Client: The target is an AI2M/AI1M-like HNH endonuclease domain-containing protein from Bacillota.

Target sequence: MIHKQKFYLKKPTLGLRLKNNKCEWCGKETNNLKVYQVKKLKDLIDEYAWHVFMKSINRKTLVVCNECFEKINNSNEE

Starting antibody Fv, numbered sequentially along each chain: VH: EVQLVESGGGLVQPGGSLRLSCAASGFTFDFAGMHWVRQSPGKGLEWVARIYVYSGNTRYADSVKGRFTISADTSKNTAYLQMNSLRAEDTAIYYCSRTSFFGFDYLDYWGQGTLVTVSS VL: DIQMTQSPILLSASVGDRVTITCRASQDIGSFLAWYQQRTNGSPRLLIYSTDVLQSGVPSRFSGSRSGTDFTLTISSLQPEDIADYYCQQYYSRLYTFGAGTKVEIK

A model of the two together, with the target as the first chain:
């Protein structure tokens, strides 16, 4: 469960991230963004690539396009 | 510059074992997803196994479960595929590849491949 | 498992032609599809991910598109260096699967 601060390149606010018009997961440009949030990063078991990504940016939130949001939610309902 | 170099392929009898290595450089190995993909004339490209290096979490294709083990050594920036109980249908070129750092499991860099031949 | 049905198996075209390769998924996979190029005696090379995003260094004559579960790789003007095998891959599921490949040759 090692947490390393040097994974952070920049720490913008959630509001600033929403204005970026870019999915933090797939990189597609869009103004239709949603916020995915988890309670604890350590509870992610790395069964999915997005678990590894969230740990690498040390954030409990992802600002993502609708498609990525639905993918993550469908994976959680398995 | 991202580089992946496979080694350890060769000729082996059915029921035998081989260990493949994938030496990695040019990226942060600790946060990589490392994959093995094989290619044969009969089956084309077939995903074999993946490890997320940070956690050690693994996943295997059904065709190799129980026989193959993927692992990683962060001190050597190297992923491994231990192949046991080899069968003729395991004959293939084995590629090492990595998951894009941004996290969907498309494979953005591939090694040159190493040939495994399983034959009497 | 999600099956990826790729067509055609063989495609012969002239330099300068517009070329299309199709890949159909057996279920909805969203946009989670990649295209790879493999030249003779070479390794696969990522061309396109997320259906239509070009990997760095890939010429702009390559493009991707989607209609439902049908995915298309297009080469707008075929060049001699584009002679290769092309594969699609879905990464929607954790059991990743590839199409059987399309061989592109110059006639």
């Amino acid at each position: 469960m090692i947490h390393k601060q040097k994974f952070y390149l920049k720490k913008p606010t959630l509001g600033l991230r929403l204005k970026n018009n870019k999915c933090e997961w797939c990189g597609k440009e869009t103004n239709n963004l949603k916020v995915y949030q988890v309670k604890k990063l350590k509870d992610l078991i790395d069964e999915y690539a997005w678990h590894v990504f969230m740990k690498s940016i040390n954030r409990k939130t992802l600002v993502v396009c609708n498609e990525c949001f639905e993918k993550i939610n469908n994976s959680n309902e398995e | 510059e991202v580089q992946l170099v496979e080694s350890g392929g060769g000729l082996v009898q059915p029921g035998g074992s081989l260990r493949l290595s994938c030496a990695a450089s040019g990226f942060t190995f600790d946060f990589a997803g490392m994959h093995w993909v094989r290619q044969s004339p009969g089956k084309g490209l077939e995903w074999v196994a993946r490890i997320y290096v940070y956690s050690g979490n693994t996943r295997y294709a059904d065709s190799v479960k129980g026989r193959f083990t993927i692992s990683a050594d962060t001190s050597k920036n190297t992923a491994y595929l231990q192949m046991n109980s080899l069968r003729a249908e395991d004959t293939a070129i084995y590629y090492c590849s990595r998951t894009s750092f941004f996290g969907f499991d498309y494979l953005d860099y591939w090694g040159q491949g190493t040939l495994v031949t399983v034959s009497s | 498992d999600i099956q990826m049905t790729q067509s055609p198996i063989l495609l012969s075209a002239s330099v300068g032609d517009r070329v299309t390769i199709t890949c159909r998924a057996s279920q909805d996979i969203g946009s989670f599809l990649a295209w790879y190029q493999q030249r003779t005696n070479g390794s696969p090379r990522l061309l396109i991910y997320s259906t239509d995003v070009l990997q760095s260094g890939v010429p702009s004559r390559f493009s991707g598109s989607r209609s439902g579960t049908d995915f298309t790789l297009t080469i707008s003007s075929l060049q001699p260096e584009d002679i290769a095998d092309y594969y699609c891959q879905q990464y929607y599921s954790r059991l990743y699967t590839f199409g059987a490949g399309t061989k592109v040759e110059i006639k």

Consultant: The structures and binding changes discussed here are all computed predictions, not laboratory measurements.

Client: Tell me plainly whether mutating heavy Phe101 to Leu, heavy Asp105 to Glu and light Gly30 to Leu helps or harms binding.

Consultant: The starting design has no reliable placement, so its contacts are unknown. The mutations help predicted binding greatly, and this variant becomes the running best. Heavy Leu101 rests on target Ala49 and Val52, and light Leu30 on target Glu67 and Glu70. Heavy Glu105 lies against target Trp25, hydrogen-bonds to it and forms a salt bridge with target Lys71. Glutamate's extra reach may matter, but no single mutation can take the credit.

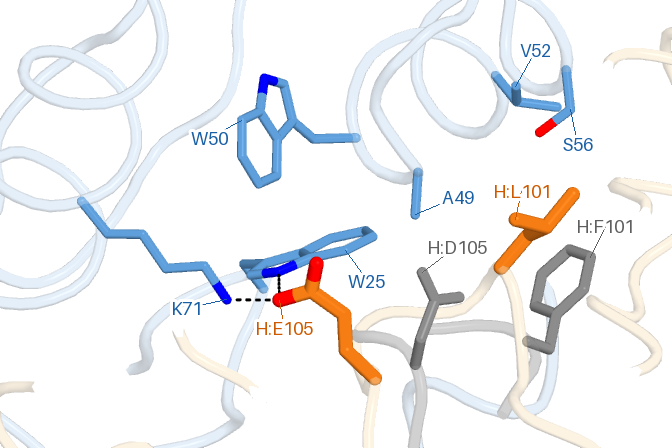
Heavy Asp105 to Glu and Phe101 to Leu, with old side chains gray, new ones orange, and target residues including Trp25, Ala49, Val52 and Lys71 blue. Throughout, dashed lines are the polar contacts of just the one model drawn; some don't hold up in repeat predictions, and the text doesn't count them.

Client: Light Leu30 touches target Glu67 and Glu70, and light Phe32 touches target Glu67, Cys68 and Lys71. Does Leu30 to Tyr with Phe32 to His represent an improvement?

Consultant: No, a large predicted regression, leaving no dependable pose. Tyrosine may be too bulky, or histidine a poor substitute for the nonpolar ring.

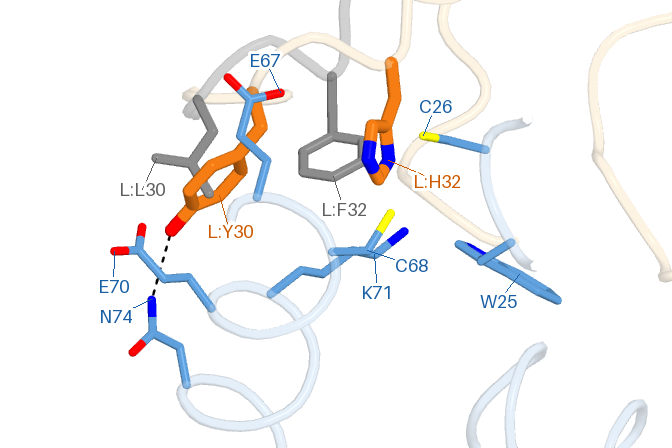
Light Phe32 to His and Leu30 to Tyr, with target Glu67, Cys68, Glu70 and Lys71.

Client: Is heavy Tyr52 to Leu with light Ser31 to Asn harmful or helpful to the complex?

Consultant: Heavy Tyr52 sits against target Tyr48, Ala49 and Val52 and hydrogen-bonds to Ala49's backbone. Light Ser31 hydrogen-bonds to target Glu67 through both backbone and side chain. The pair is predicted to be very harmful, and the placement becomes uncertain. Leucine lacks the hydroxyl, while asparagine may not fit serine's bonding geometry.

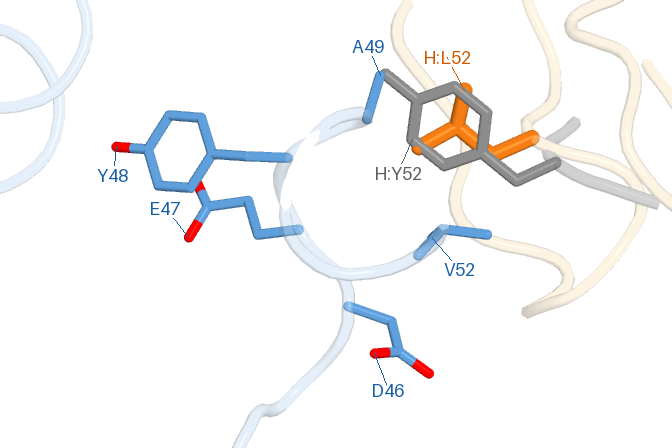
Heavy Tyr52 to Leu, with target Tyr48, Ala49 and Val52.

Client: Heavy Phe102 meets target Phe53, while light Tyr92 leans on target Lys71 and hydrogen-bonds to Asn74. Say whether Phe102 to Leu with Tyr92 to His hurts or helps.

Consultant: It hurts predicted binding badly. Heavy Leu102 still reaches Phe53, but light His92 makes only a hydrogen bond from its backbone to Lys71. Heavy Glu105 also loses target Trp25 and Lys71, suggesting that the disruption spreads.

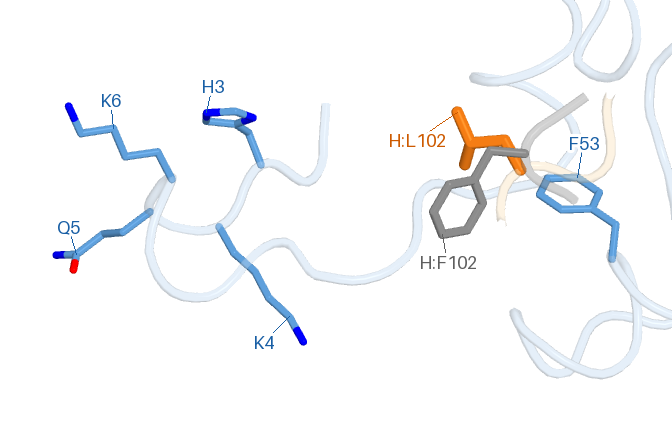
Heavy Phe102 to Leu, with target Phe53 and His3 through Lys6.

Client: Suppose someone swaps heavy Glu105 to His and light Tyr92 to His. Would that be an upgrade?

Consultant: Both original residues engage target Lys71, with Glu105 also holding target Trp25 and Tyr92 target Asn74. The prediction is a steep downgrade, with no trustworthy pose. Histidine cannot replace the salt bridge, which plausibly contributes.

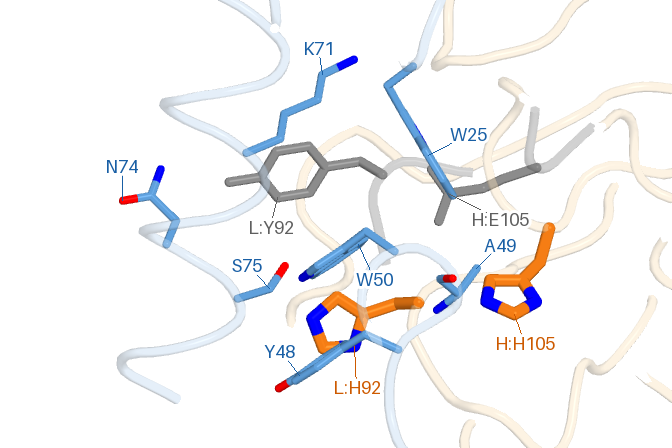
Heavy Glu105 to His and light Tyr92 to His, with target Trp25, Lys71 and Asn74.

Client: Heavy Tyr52 covers target Tyr48, Ala49 and Val52, whereas heavy Tyr109 has no lasting contact. Plainly, does Tyr52 to Ala with Tyr109 to Lys help or harm?

Consultant: It harms modelled binding severely. Neither new residue keeps steady contact with the target. Losing Tyr52's ring and hydrogen bond is the likelier cause, though Lys109 could act indirectly.

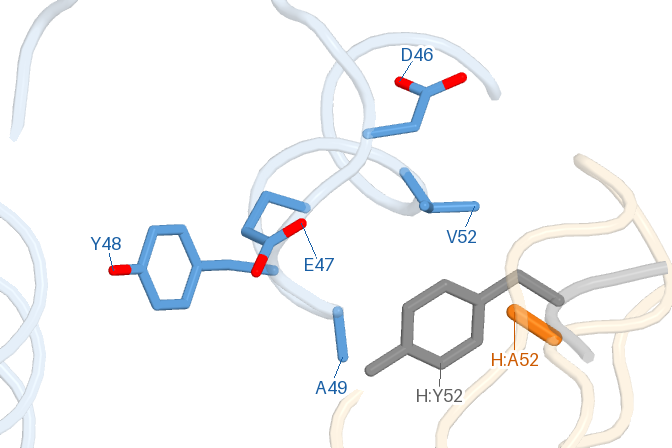
Heavy Tyr52 to Ala, with target Tyr48, Ala49 and Val52.

Client: Back at the two residues holding target Trp25, Lys71 and Asn74, is heavy Glu105 to Tyr with light Tyr92 to Asp an improvement?

Consultant: No, a major computed regression, without a settled placement. An acid at light 92 apparently cannot make up for removing both the original ring there and the acid at heavy 105.

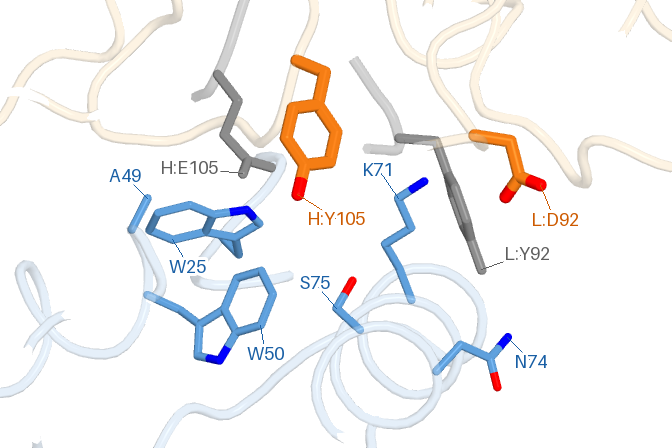
Heavy Glu105 to Tyr and light Tyr92 to Asp, with target Trp25, Lys71 and Asn74.

Client: Is heavy Asn57 to Asp with light Tyr92 to Gly harmful or helpful?

Consultant: Heavy Asn57 hydrogen-bonds to target Ile45's backbone and touches Asp46; light Tyr92 contacts target Lys71 and Asn74. The variant is strongly harmful in the prediction, and its pose is unresolved. Aspartate cannot donate that hydrogen bond and may repel Asp46, while glycine offers no side chain for packing.

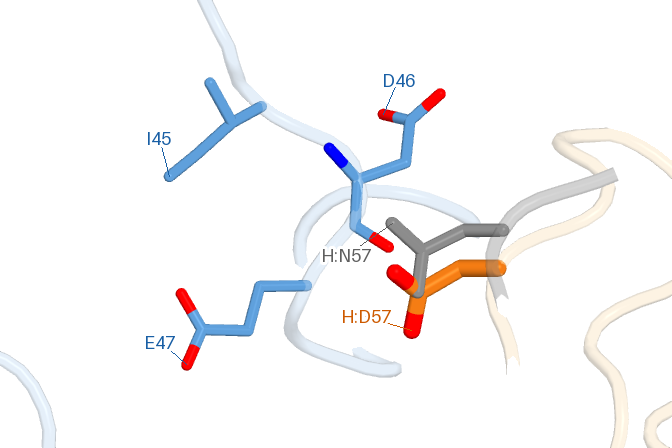
Heavy Asn57 to Asp, with target Ile45, Asp46 and Glu47.

Client: Say whether heavy Tyr54 to Gly, light Phe32 to Tyr and light Tyr92 to Asp together hurt or help.

Consultant: Heavy Tyr54 rests on target Val52. The two light rings share target Lys71, with Phe32 also on target Glu67 and Cys68, and Tyr92 bonded to target Asn74. The mutations hurt expected binding greatly, and no reliable pose emerges. Removing two rings probably costs packing, though the added hydroxyl could also interfere.

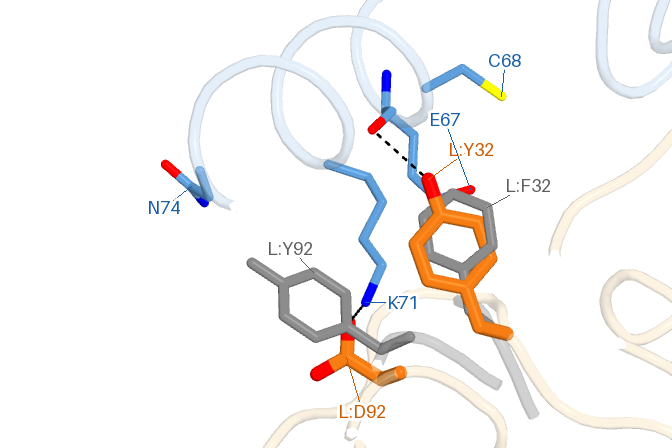
Light Phe32 to Tyr and Tyr92 to Asp, with target Glu67, Cys68, Lys71 and Asn74.

Client: Heavy Tyr54 touches target Val52, and light Arg94 forms a salt bridge with target Glu47 while lying on Tyr48. Would Tyr54 to Leu with Arg94 to Ile be an upgrade?

Consultant: Yes, a predicted upgrade, and both mutations join the running best. Heavy Leu54 keeps Val52 and light Ile94 keeps Tyr48, though the salt bridge goes. Heavy Arg50 gains a hydrogen bond to target Glu47's backbone and heavy Ser55 reaches Val52, while heavy Phe31 leaves target Ser56. The smaller nonpolar side chains may let heavy CDR2 settle closer.

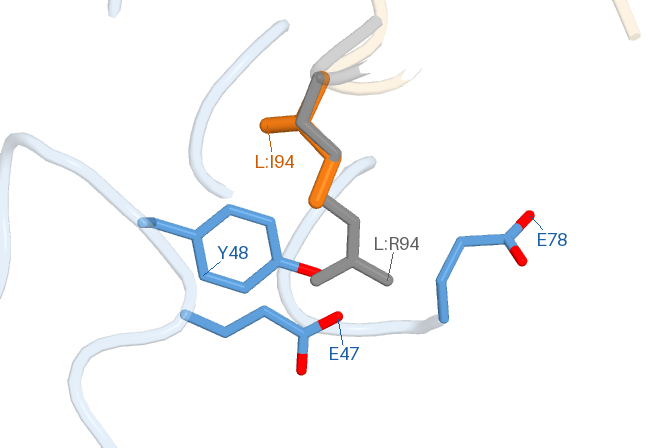
Light Arg94 to Ile, with target Glu47 and Tyr48.

Client: Tell me whether heavy Asn57 to Leu, heavy Leu101 to Ala and light Phe32 to Tyr help or harm.

Consultant: On the target, Asn57 contacts Ile45 and Asp46, Leu101 contacts Ala49 and Val52, and Phe32 contacts Glu67, Cys68 and Lys71. This variant harms predicted binding sharply and cannot be placed with confidence. A lost hydrogen bond at heavy 57 and reduced packing at heavy 101 are plausible contributors.

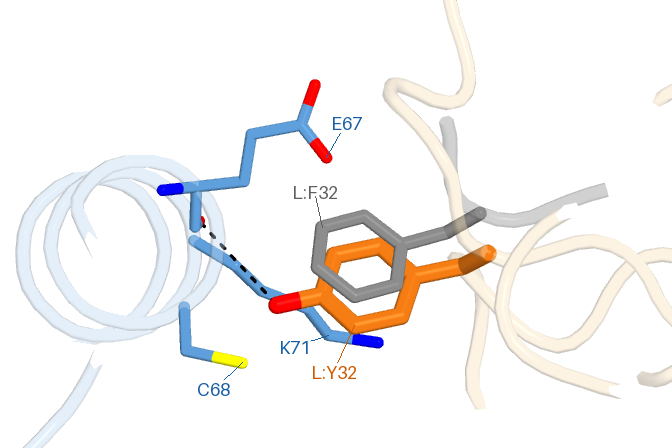
Light Phe32 to Tyr, with target Glu67, Cys68 and Lys71.

Client: Heavy Leu54 sits on target Val52, and light Tyr91's backbone hydrogen-bonds to target Lys71. Does Leu54 to Ala with Tyr91 to Leu represent an improvement?

Consultant: No, a large modelled regression. Heavy Ala54 loses steady contact, light Leu91 only grazes Lys71, and the antibody shifts. Heavy Gly103 gains a backbone-to-backbone hydrogen bond with target Trp25, but heavy Arg50, Ser55 and Leu101 lose target Glu47, Val52 and Ala49, respectively. Either larger side chain may help brace the original orientation.

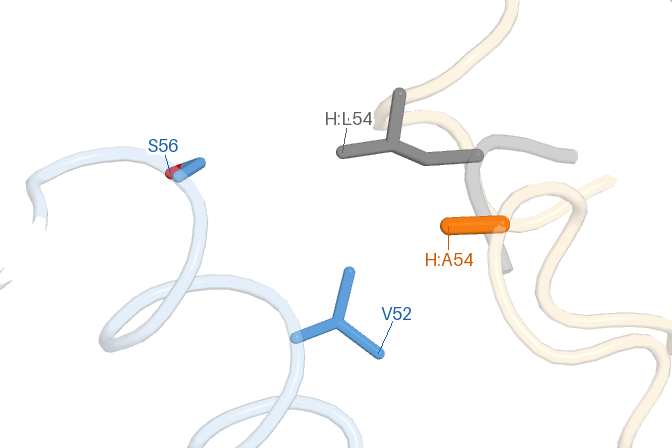
Heavy Leu54 to Ala, with target Val52 and Ser56.

Client: Heavy Ser55 nestles against target Asp46 and Val52, and light Phe32 against target Glu67, Cys68 and Lys71. Is Ser55 to Gln with Phe32 to Trp harmful or helpful?

Consultant: Very harmful, by prediction, with no credible pose. Both side chains grow, so crowding is a reasonable guess.

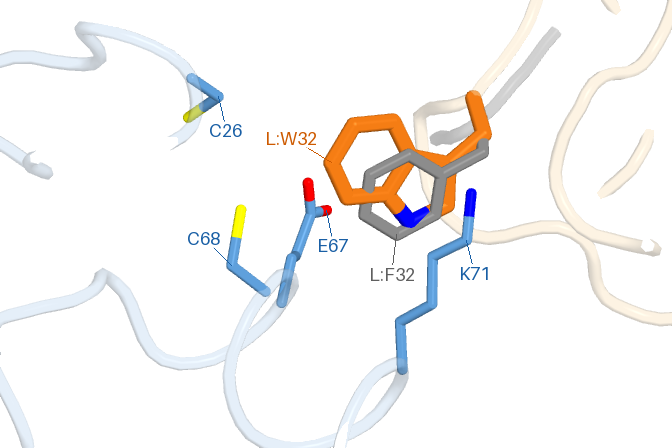
Light Phe32 to Trp, with target Cys26, Glu67, Cys68 and Lys71.

Client: Heavy Arg50 hydrogen-bonds to target Glu47's backbone, and light Leu30 lies across target Glu67 and Glu70. Say whether Arg50 to Ala with Leu30 to Ile hurts or helps.

Consultant: It hurts computed binding heavily, leaving the placement in doubt. Alanine removes a hydrogen bond donor and a positive charge beside an acidic loop, which may explain it, although isoleucine's different branching could matter too.

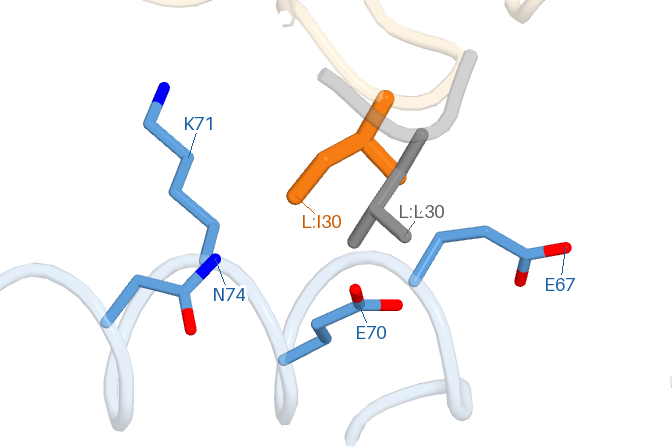
Light Leu30 to Ile, with target Glu67 and Glu70.

Client: Heavy Leu101 touches target Ala49 and Val52, while light Leu95 has no stable contact. Suppose someone swaps Leu101 to Ile and Leu95 to Asp. Is that an upgrade?

Consultant: Yes, an upgrade in predicted binding, and both enter the running best. Heavy Ile101 keeps Val52 and trades Ala49 for target Phe53, perhaps fitting this nonpolar helix face better. Light Asp95 has no stable contact either, so contacts do not explain any part it plays.

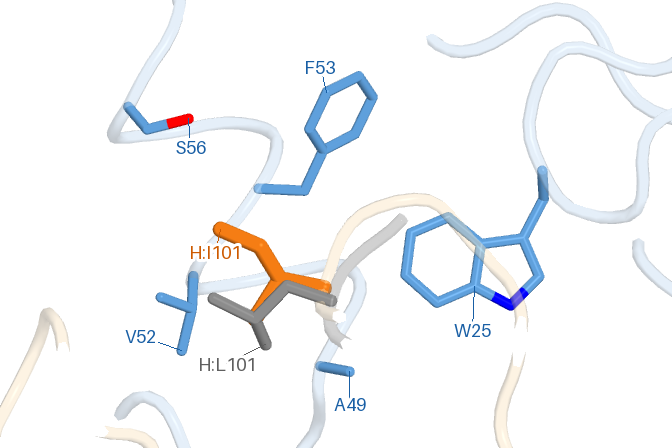
Heavy Leu101 to Ile, with target Ala49, Val52 and Phe53.

Client: Which design is best overall?

Consultant: The one carrying heavy Leu54, Ile101 and Glu105 with light Leu30, Ile94 and Asp95. It is predicted to bind far better than the start, with a confidently modelled interface.

Its sequence: VH: EVQLVESGGGLVQPGGSLRLSCAASGFTFDFAGMHWVRQSPGKGLEWVARIYVLSGNTRYADSVKGRFTISADTSKNTAYLQMNSLRAEDTAIYYCSRTSIFGFEYLDYWGQGTLVTVSS VL: DIQMTQSPILLSASVGDRVTITCRASQDILSFLAWYQQRTNGSPRLLIYSTDVLQSGVPSRFSGSRSGTDFTLTISSLQPEDIADYYCQQYYSIDYTFGAGTKVEIK

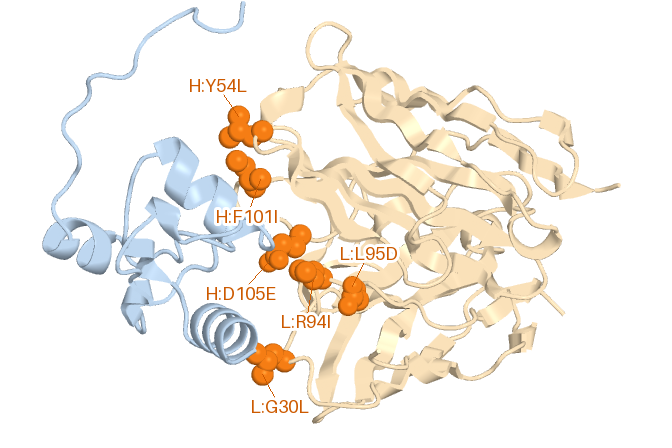
The whole final complex, with the target pale blue, the binder pale orange and side chains that differ from the start as orange spheres.

Client: What does this target want from a binder?

Consultant: The predictions favor nonpolar cover over target Tyr48, Ala49, Val52 and Phe53: rings at heavy 52 and 102, and branched aliphatic side chains at heavy 54, heavy 101 and light 94. Along the target loop from Ile45 to Glu47, they favor hydrogen bond donors and positive charge, supplied by heavy Asn57, Arg50 and Arg59, the last forming a salt bridge with Glu47. Heavy Ser55 stays small beside them.

Around target Lys71, they favor heavy Glu105, which also holds target Trp25, and the rings of light Phe32 and Tyr92. Target Glu67 takes packing from light Leu30, hydrogen bonds from light Ser31 and a salt bridge from light Arg66.

Every variant combines mutations, so single-position lessons remain inferences. Still, the predictions argue against replacing heavy Tyr52, heavy Glu105, light Phe32 or light Tyr92, cutting heavy 54 down to alanine or glycine, or removing the donors that face the acidic loop.